Scientist: Which surface of the target does the binder cover?

Colleague: It covers a patch of an N-acetyltransferase made up of an acidic helical face, arginine-bearing strands, and loops that mix charged, polar and aromatic side chains. All the structures and binding changes here are computed, and none has been checked by experiment.

Scientist: The target sequence is: MMGDRDAVVVRQIVELPDQLDQLLLEAEAEGFEMISVLQDEWRSGANRFERPGEILALATIDGEVAGIGGTTQDFMDSGWLRMRRFYVRPAYRRLGVGRQIALFVLEHAKAFDRPIVLYTAGPEAEAFWPTIGFIPIERDNTTHIFRGKQ

The starting minibinder, 91 residues long, is: MSALEKVLKELDELYEAMKEAVKKNPKLKPKKEFLFYIYDKDGRVINDKPITYEEAKKLLEKIKNIEGATVFPAKSDVKAYGKFSKLFRRR

Predicted complex (target, then binder):
């Protein structure tokens, strides 16, 4: 039995990779628009994940792009941060890719000592986020929060 | 006029213009409903998915820093979005 041999590599990106087009095609085929929005905002300069607490990360397995995710300033309250733009390619699901991206970007964001929120739906996602310290919350456009200290 | 009143007026004007465009060209009619994105003053998309007119009104009323926000037809209705974006070009 092989152990964890296909290591997920996660790194911050400061330029969109050429492989983003593959993420775009696959996300659009599933009816998701987050990659298209990410690309549009990056190209216009509206969001290159450069505000305090923001980061965009890319996951690869054996040099192949597997997923993406990040944090942004929260649109409901600018004093907060939000986990946003998470997408894992179908072929790379159930390999811990989403978890590794989320842990990576959360480690960056929590250093800023601000509430970090997200909105998610579906039983798999709702089961996932609590495993890394998020708890449910009643707030508009928000399902979970990570408070860190205070 | 408050920042909220300005953006709600913009939404109403856009919605009416979209309905008028469909009257002139029924091929622009969306399959279900007209859908929208809200952009903050820096051009970032606020809503996670395209939302209806009523959903947009409710969301705009809840955003704390609404000044400079604007509205635009959503991309997910690709046929209608392409034609509407040419009519209502975002600045």
């Amino acid at each position: 039995m092989m152990g964890d041999r296909d290591a997920v590599v996660v790194r911050q990106i400061v330029e969109l990779p050429d492989q983003l087009d593959q993420l775009l095609l696959e996300a659009e085929a599933e009816g998701f628009e987050m990659i298209s929005v990410l690309q549009d905002e990056w190209r216009s300069g509206a969001n290159r994940f450069e505000r305090p607490g923001e980061i965009l990360a890319l996951a690869t397995i054996d040099g192949e792009v597997a997923g993406i995710g990040g944090t942004t300033q929260d649109f409901m309250d600018s004093g907060w941060l939000r986990m946003r733009r998470f997408y894992v390619r179908p072929a790379y699901r159930r390999l811990g890719v989403g978890r590794q991206i989320a842990l990576f970007v959360l480690e960056h964001a929590k250093a800023f000592d601000r509430p970090i929120v997200l909105y998610t739906a579906g039983p798999e996602a709702e089961a996932f986020w609590p495993t890394i310290g998020f708890i449910p919350i009643e707030r508009d456009n928000t399902t979970h929060i990570f408070r860190g200290k205070q | 006029m408050s920042a909220l009143e300005k953006v709600l007026k913009e939404l109403d004007e856009l919605y009416e213009a979209m309905k008028e465009a469909v009257k002139k060209n029924p091929k622009l009619k969306p399959k279900k409903e007209f859908l929208f994105y809200i952009y903050d003053k820096d051009g970032r998309v606020i809503n996670d998915k395209p939302i209806t007119y009523e959903e947009a009104k409710k969301l705009l009323e809840k955003i704390k820093n609404i000044e400079g926000a604007t509205v635009f037809p959503a991309k997910s209705d690709v046929k209608a979005y392409g034609k509407f974006s040419k009519l209502f070009r975002r600045r």

For the first mutant, what comes of the binder swaps Tyr37→Trp/Pro50→Leu/Lys64→Tyr?

Colleague: It ranks lower than the start, which remains the running best. On the binder's first strand, Tyr37 hydrogen-bonds to the target's Glu33, whereas Trp only packs against that glutamate and the target's Val37. In the loops, Leu50 loses most of the proline's contact with Glu33, and Tyr64 rests on the target's Met76 in place of a salt bridge to its Asp77. Trading polar pairings for packing may be the cost.

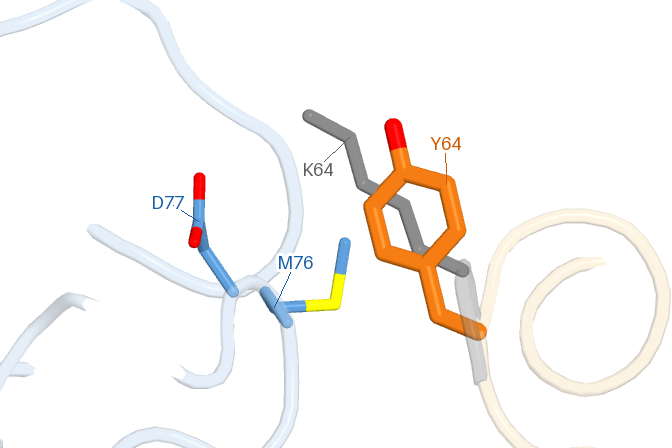
Lys64→Tyr is shown near Met76 and Asp77, with the old side chain gray, the new one orange and target residues blue. The close-ups each come from a single predicted structure, whose polar contacts are dashed; the text follows the consensus of the predictions, so the two can differ.

Scientist: What about Arg44→Tyr/Pro50→Asn/Asn65→Gln?

Colleague: Predicted binding is sharply reduced, and no reliable complex emerges. The binder's loop residue Arg44 hydrogen-bonds to the target's Asn47 and Ala46 backbone and forms a salt bridge with its Glu54, despite lying close to its positively charged Arg51. Tyrosine could hardly reproduce that network, so I suspect this swap, though the other two could contribute.

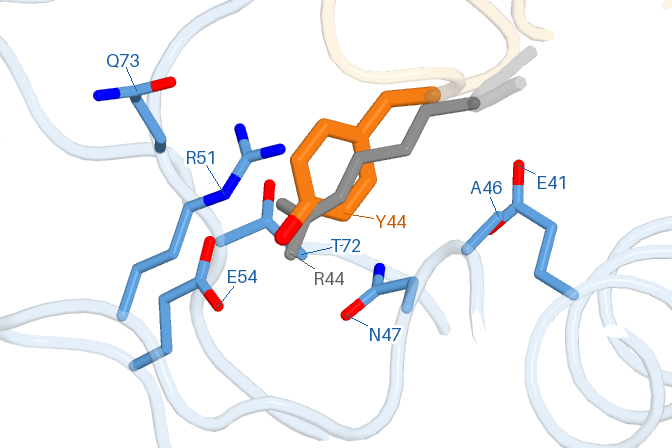
Arg44→Tyr is overlaid on the earlier pose, near the target's Ala46, Asn47, Arg51 and Glu54.

Scientist: And Asp42→Ala/Val45→Ala/Lys64→Leu?

Colleague: This scores far below the start, with its placement uncertain. The binder's Asp42 pairs with the target's Arg51, while its Val45 packs on the target's Val37 and makes backbone hydrogen bonds to Glu41 and Arg84 there. The swaps remove the charges at 42 and 64 and shrink a hydrophobic contact, any of which could matter.

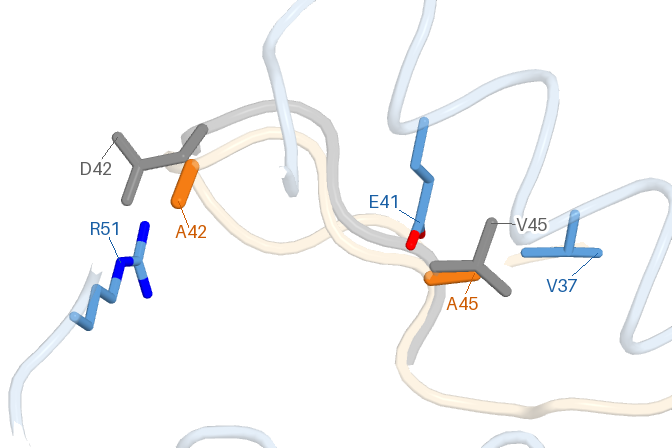
Val45→Ala and Asp42→Ala are overlaid on the earlier pose, near the target's Val37, Glu41 and Arg51.

Scientist: How does Ile46→Glu/Leu59→Glu/Ile63→Lys fare?

Colleague: The modelled interface deteriorates badly, leaving no trustworthy pose. The binder's Ile46 lies against the target's Phe75, a ring that suits a hydrocarbon better than a carboxylate. Leu59, in the binder's second helix, and Ile63 just beyond it only graze the target, so charging them might instead upset the binder's own packing.

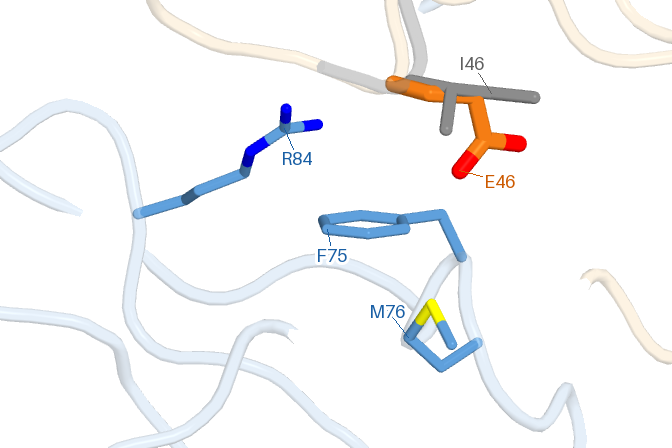
Ile46→Glu is overlaid on the earlier pose, near the target's Phe75, Met76 and Arg84.

Scientist: What happens with Ile51→Tyr/Ile63→Tyr/Ala74→Ser?

Colleague: Predicted binding is improved, and this mutant becomes the running best. The binder's Ile51 has no lasting contact, but tyrosine reaches from that loop to hydrogen-bond with the target's Asn141. Tyr63 brushes the target's Phe75 much as isoleucine does, and Ser74 just reaches its Glu33. The new hydrogen bond is a plausible reason, but the three swaps are carried forward together and none can claim the credit.

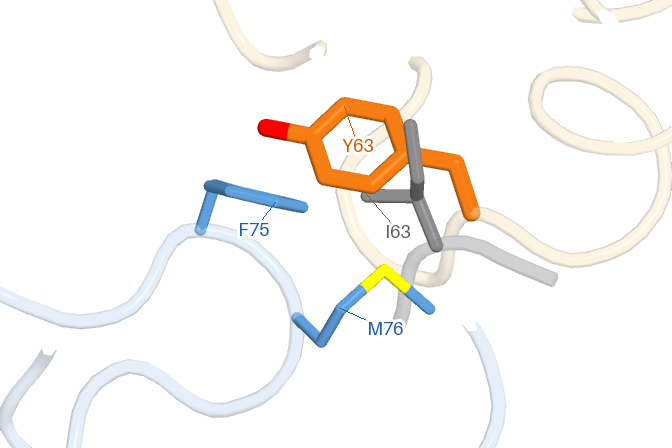
Ile63→Tyr is shown beside the target's Phe75 and Met76.

Scientist: On that background, what does Val45→Leu/Lys62→Glu/Lys79→Gln do?

Colleague: It is predicted to weaken binding greatly, with no dependable pose. Lys62, in the binder's second helix, forms a salt bridge with the target's Asp140, so glutamate would turn attraction into repulsion. Leucine may also fit poorly in the space Val45 occupies. The binder's Lys79 has only a glancing contact to lose.

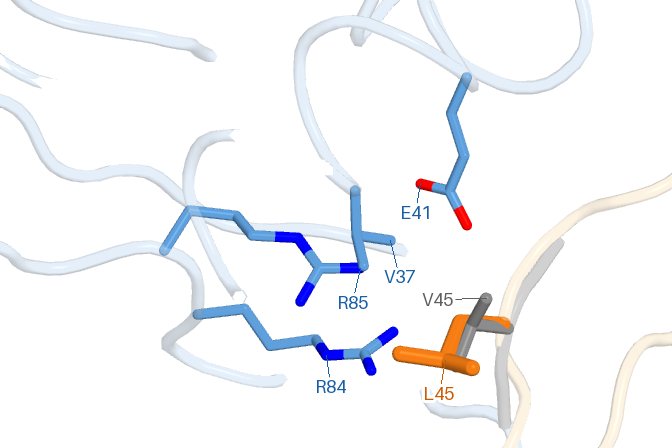
Val45→Leu is overlaid on the earlier pose, near the target's Val37, Glu41, Arg84 and Arg85.

Scientist: And Tyr37→Arg/Asp48→Tyr/Lys64→Glu?

Colleague: It ranks lower than the running best. The binder's Arg37 gains salt bridges to the target's Glu33 and Asp40. However, the loop residue Asp48 pairs with the target's Arg82 and Arg84, and tyrosine exchanges that for packing and a hydrogen bond with its Tyr119. Glu64 loses the bridge to the target's Asp77, and the binder's Ser76 loses a hydrogen bond to Glu33. The losses apparently outweigh the gains.

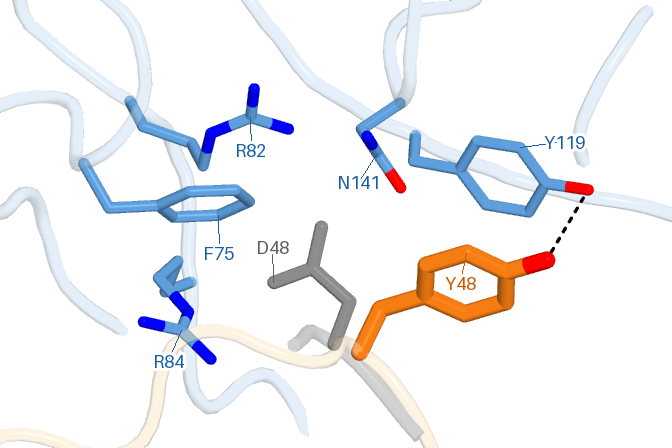
Asp48→Tyr is shown among the target's Phe75, Arg82, Arg84 and Tyr119.

Scientist: Where does Tyr37→Val/Tyr51→Asp/Lys79→Ala land?

Colleague: Far below the running best. Valine at binder position 37 cannot hydrogen-bond to the target's Glu33 and scarcely reaches it, while Asp51 no longer contacts the target's Asn141. Ala79 sheds a marginal contact. The binder's Ser74 picks up a hydrogen bond to Glu33, but that seems poor compensation for both tyrosines.

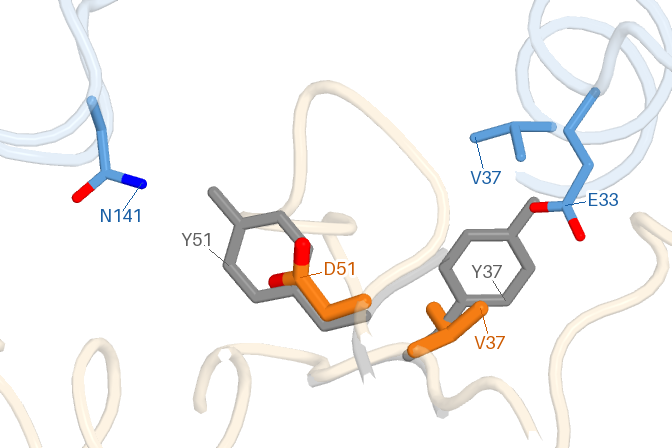
Tyr37→Val and Tyr51→Asp are shown with the target's Glu33, Val37 and Asn141.

Scientist: What about Asp42→Thr/Asp48→Glu/Ser74→Ala?

Colleague: Predicted binding is reduced. The binder's Thr42 meets the target's Arg51 with a hydrogen bond in place of a salt bridge. Glu48 keeps the bridges to the target's Arg82 and Arg84, Ala74 still grazes its Glu33, and the binder's Lys62 loses its packing on the target's Asp140. The missing charge at 42 is a reasonable suspect, though it is not isolated.

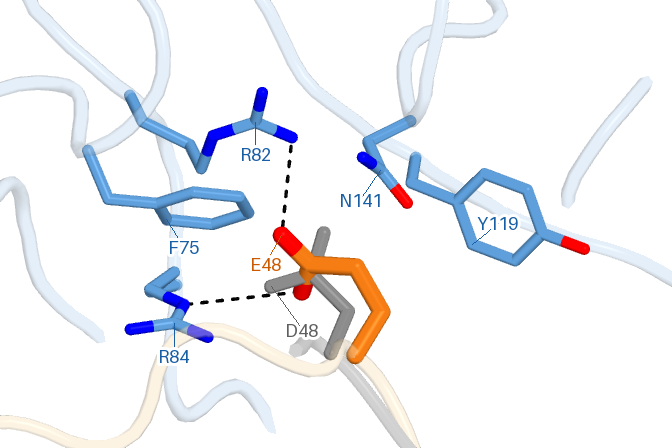
Asp48→Glu is shown among the target's Phe75, Arg82, Arg84 and Tyr119.

Scientist: And Asn47→Gln/Asn65→Asp/Ser85→Asn?

Colleague: This scores above the running best and replaces it, so all three swaps are kept. The binder's Gln47 makes the same backbone hydrogen bond to the target's Arg84 as asparagine does. Asp65 gives up a faint contact with the target's Phe75, and binder position 85 stays clear of the interface. The contacts do not explain the gain.

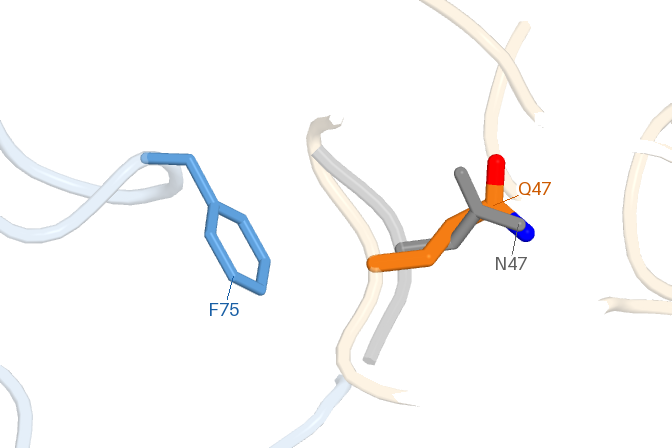
The binder's Asn47→Gln is shown near the target's Phe75.

Scientist: From there, how does Arg44→Lys/Val45→Trp/Lys75→Asn do?

Colleague: It ranks far lower, and the pose is unresolved. Lysine keeps the charge at binder position 44 but lacks arginine's broad hydrogen-bonding group, and tryptophan may crowd the target's Val37. Lys75, in the binder's third helix, packs on the target's Glu33 and Ser36 and pairs with its Asp40, a salt bridge that neutral asparagine cannot make.

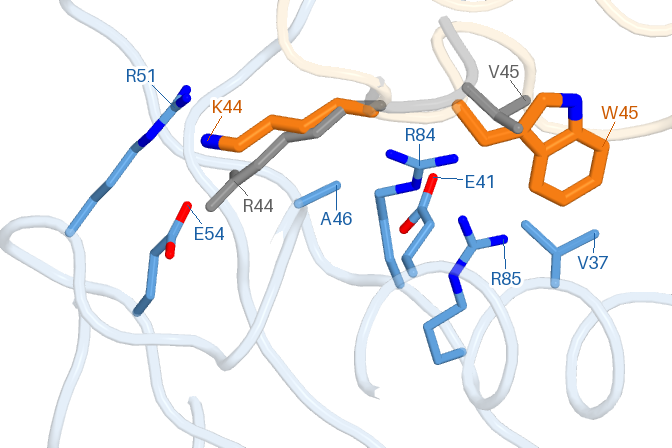
Arg44→Lys and Val45→Trp are overlaid on the earlier pose, near the target's Val37, Glu41, Arg51 and Glu54.

Scientist: What of Arg44→Glu/Asp48→Trp/Lys49→Trp?

Colleague: Predicted binding drops steeply, with no credible arrangement of the chains. The binder's Glu44 might suit the target's Arg51 but would face a like charge in its Glu54. Trp48 removes the partner of the target's Arg82 and Arg84, and Trp49 adds bulk where lysine rests on its Tyr119.

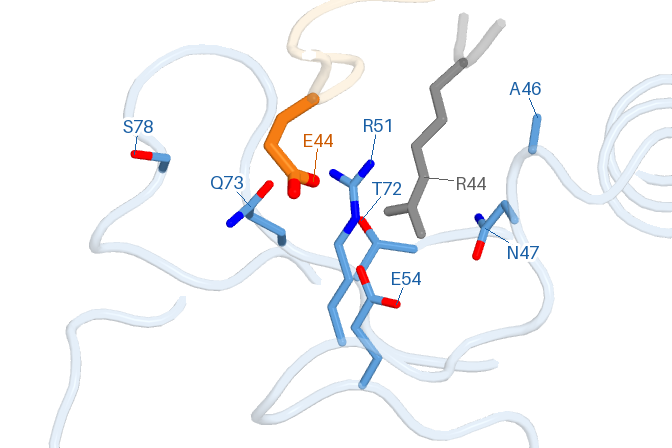
Arg44→Glu is overlaid on the earlier pose, near the target's Ala46, Asn47, Arg51 and Glu54.

Scientist: And Arg44→His/Lys62→Arg/Ser74→Gly?

Colleague: The modelled interface deteriorates severely, and the binder's position is uncertain. Its Arg62 could in principle still pair with the target's Asp140, and Ser74 has little contact to lose, although glycine may loosen that loop. I lean toward blaming His44, which is shorter than arginine and mostly uncharged.

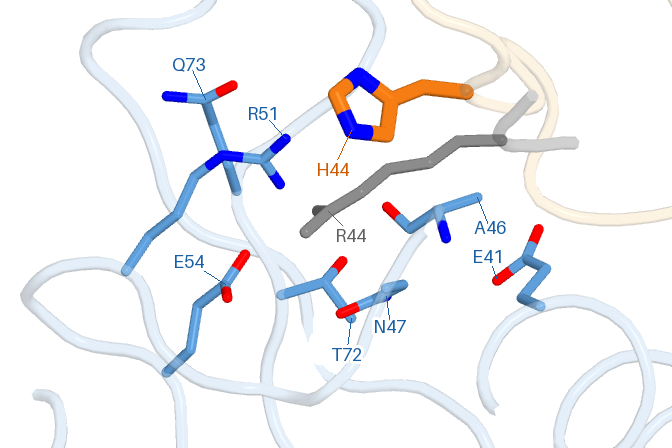
Arg44→His is shown with the target's Ala46, Asn47, Arg51 and Glu54.

Scientist: What does Asp42→Trp/Arg44→Asn/Lys62→Glu give?

Colleague: It scores far below the running best and yields no convincing complex. These swaps remove the charges that complement the target's Arg51, Glu54 and Asp140, respectively, and place an acid opposite that aspartate, so the loss is probably shared.

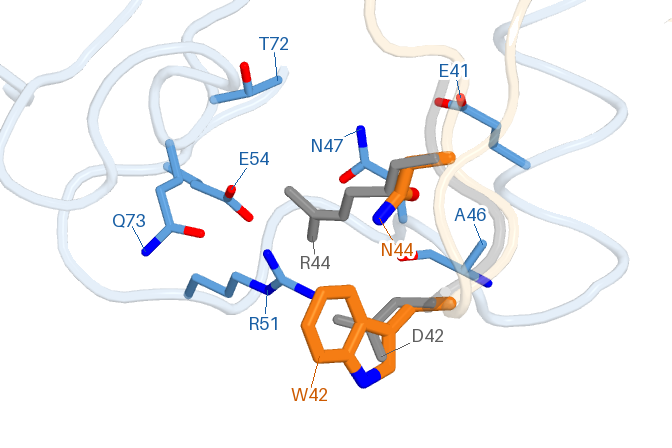
Arg44→Asn and Asp42→Trp are overlaid on the earlier pose, near the target's Ala46, Asn47, Arg51 and Glu54.

Scientist: And Tyr37→Ile/Leu59→Val/Tyr63→Arg?

Colleague: A large reduction in binding is predicted, without a settled pose. Isoleucine at binder position 37 has no hydroxyl to offer the target's Glu33. Leu59 and Tyr63 touch the target only lightly, so any harm from replacing them may come through the binder's fold.

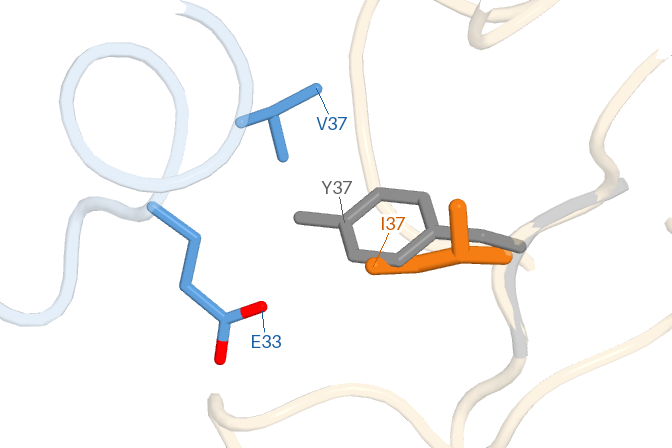
Tyr37→Ile is overlaid on the earlier pose, near the target's Glu33 and Val37.

Scientist: Which design is best overall?

Colleague: The one combining Ile51→Tyr/Ile63→Tyr/Ala74→Ser with Asn47→Gln/Asn65→Asp/Ser85→Asn. It ranks far higher than the start, and its interface is predicted with confidence. Its sequence is: MSALEKVLKELDELYEAMKEAVKKNPKLKPKKEFLFYIYDKDGRVIQDKPYTYEEAKKLLEKYKDIEGATVFPSKSDVKAYGKFNKLFRRR

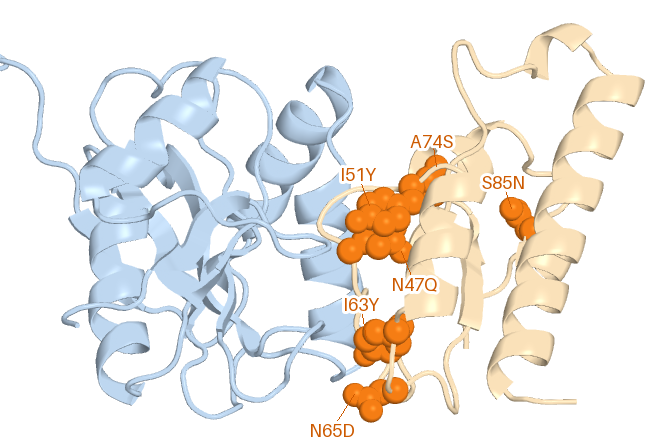
The final complex shows the target in pale blue and the binder in pale orange, with side chains that differ from the start as orange spheres.

Scientist: So what does this target want from a binder?

Colleague: The predictions favor keeping the binder's central loop largely intact: Asp42 for the target's Arg51, Arg44 for its Asn47 and Glu54, a compact Val45 for its Val37, a hydrophobic Ile46 for its Phe75, and Asp48 for its Arg82 and Arg84. Around that loop, they favor the binder's Tyr37 and Ser76 hydrogen-bonding to the target's Glu33, Tyr51 reaching its Asn141, and Lys62 and Lys75 pairing with its Asp140 and Asp40.

They disfavor removing or reversing those charges, resizing Val45, and giving up either hydrogen-bonding tyrosine. Every mutant that replaces Arg44 ranks far lower, even with lysine there. Because the swaps always come in threes, each preference is an inference, but both gains come from the rim of the interface or beyond and leave its main salt bridges in place.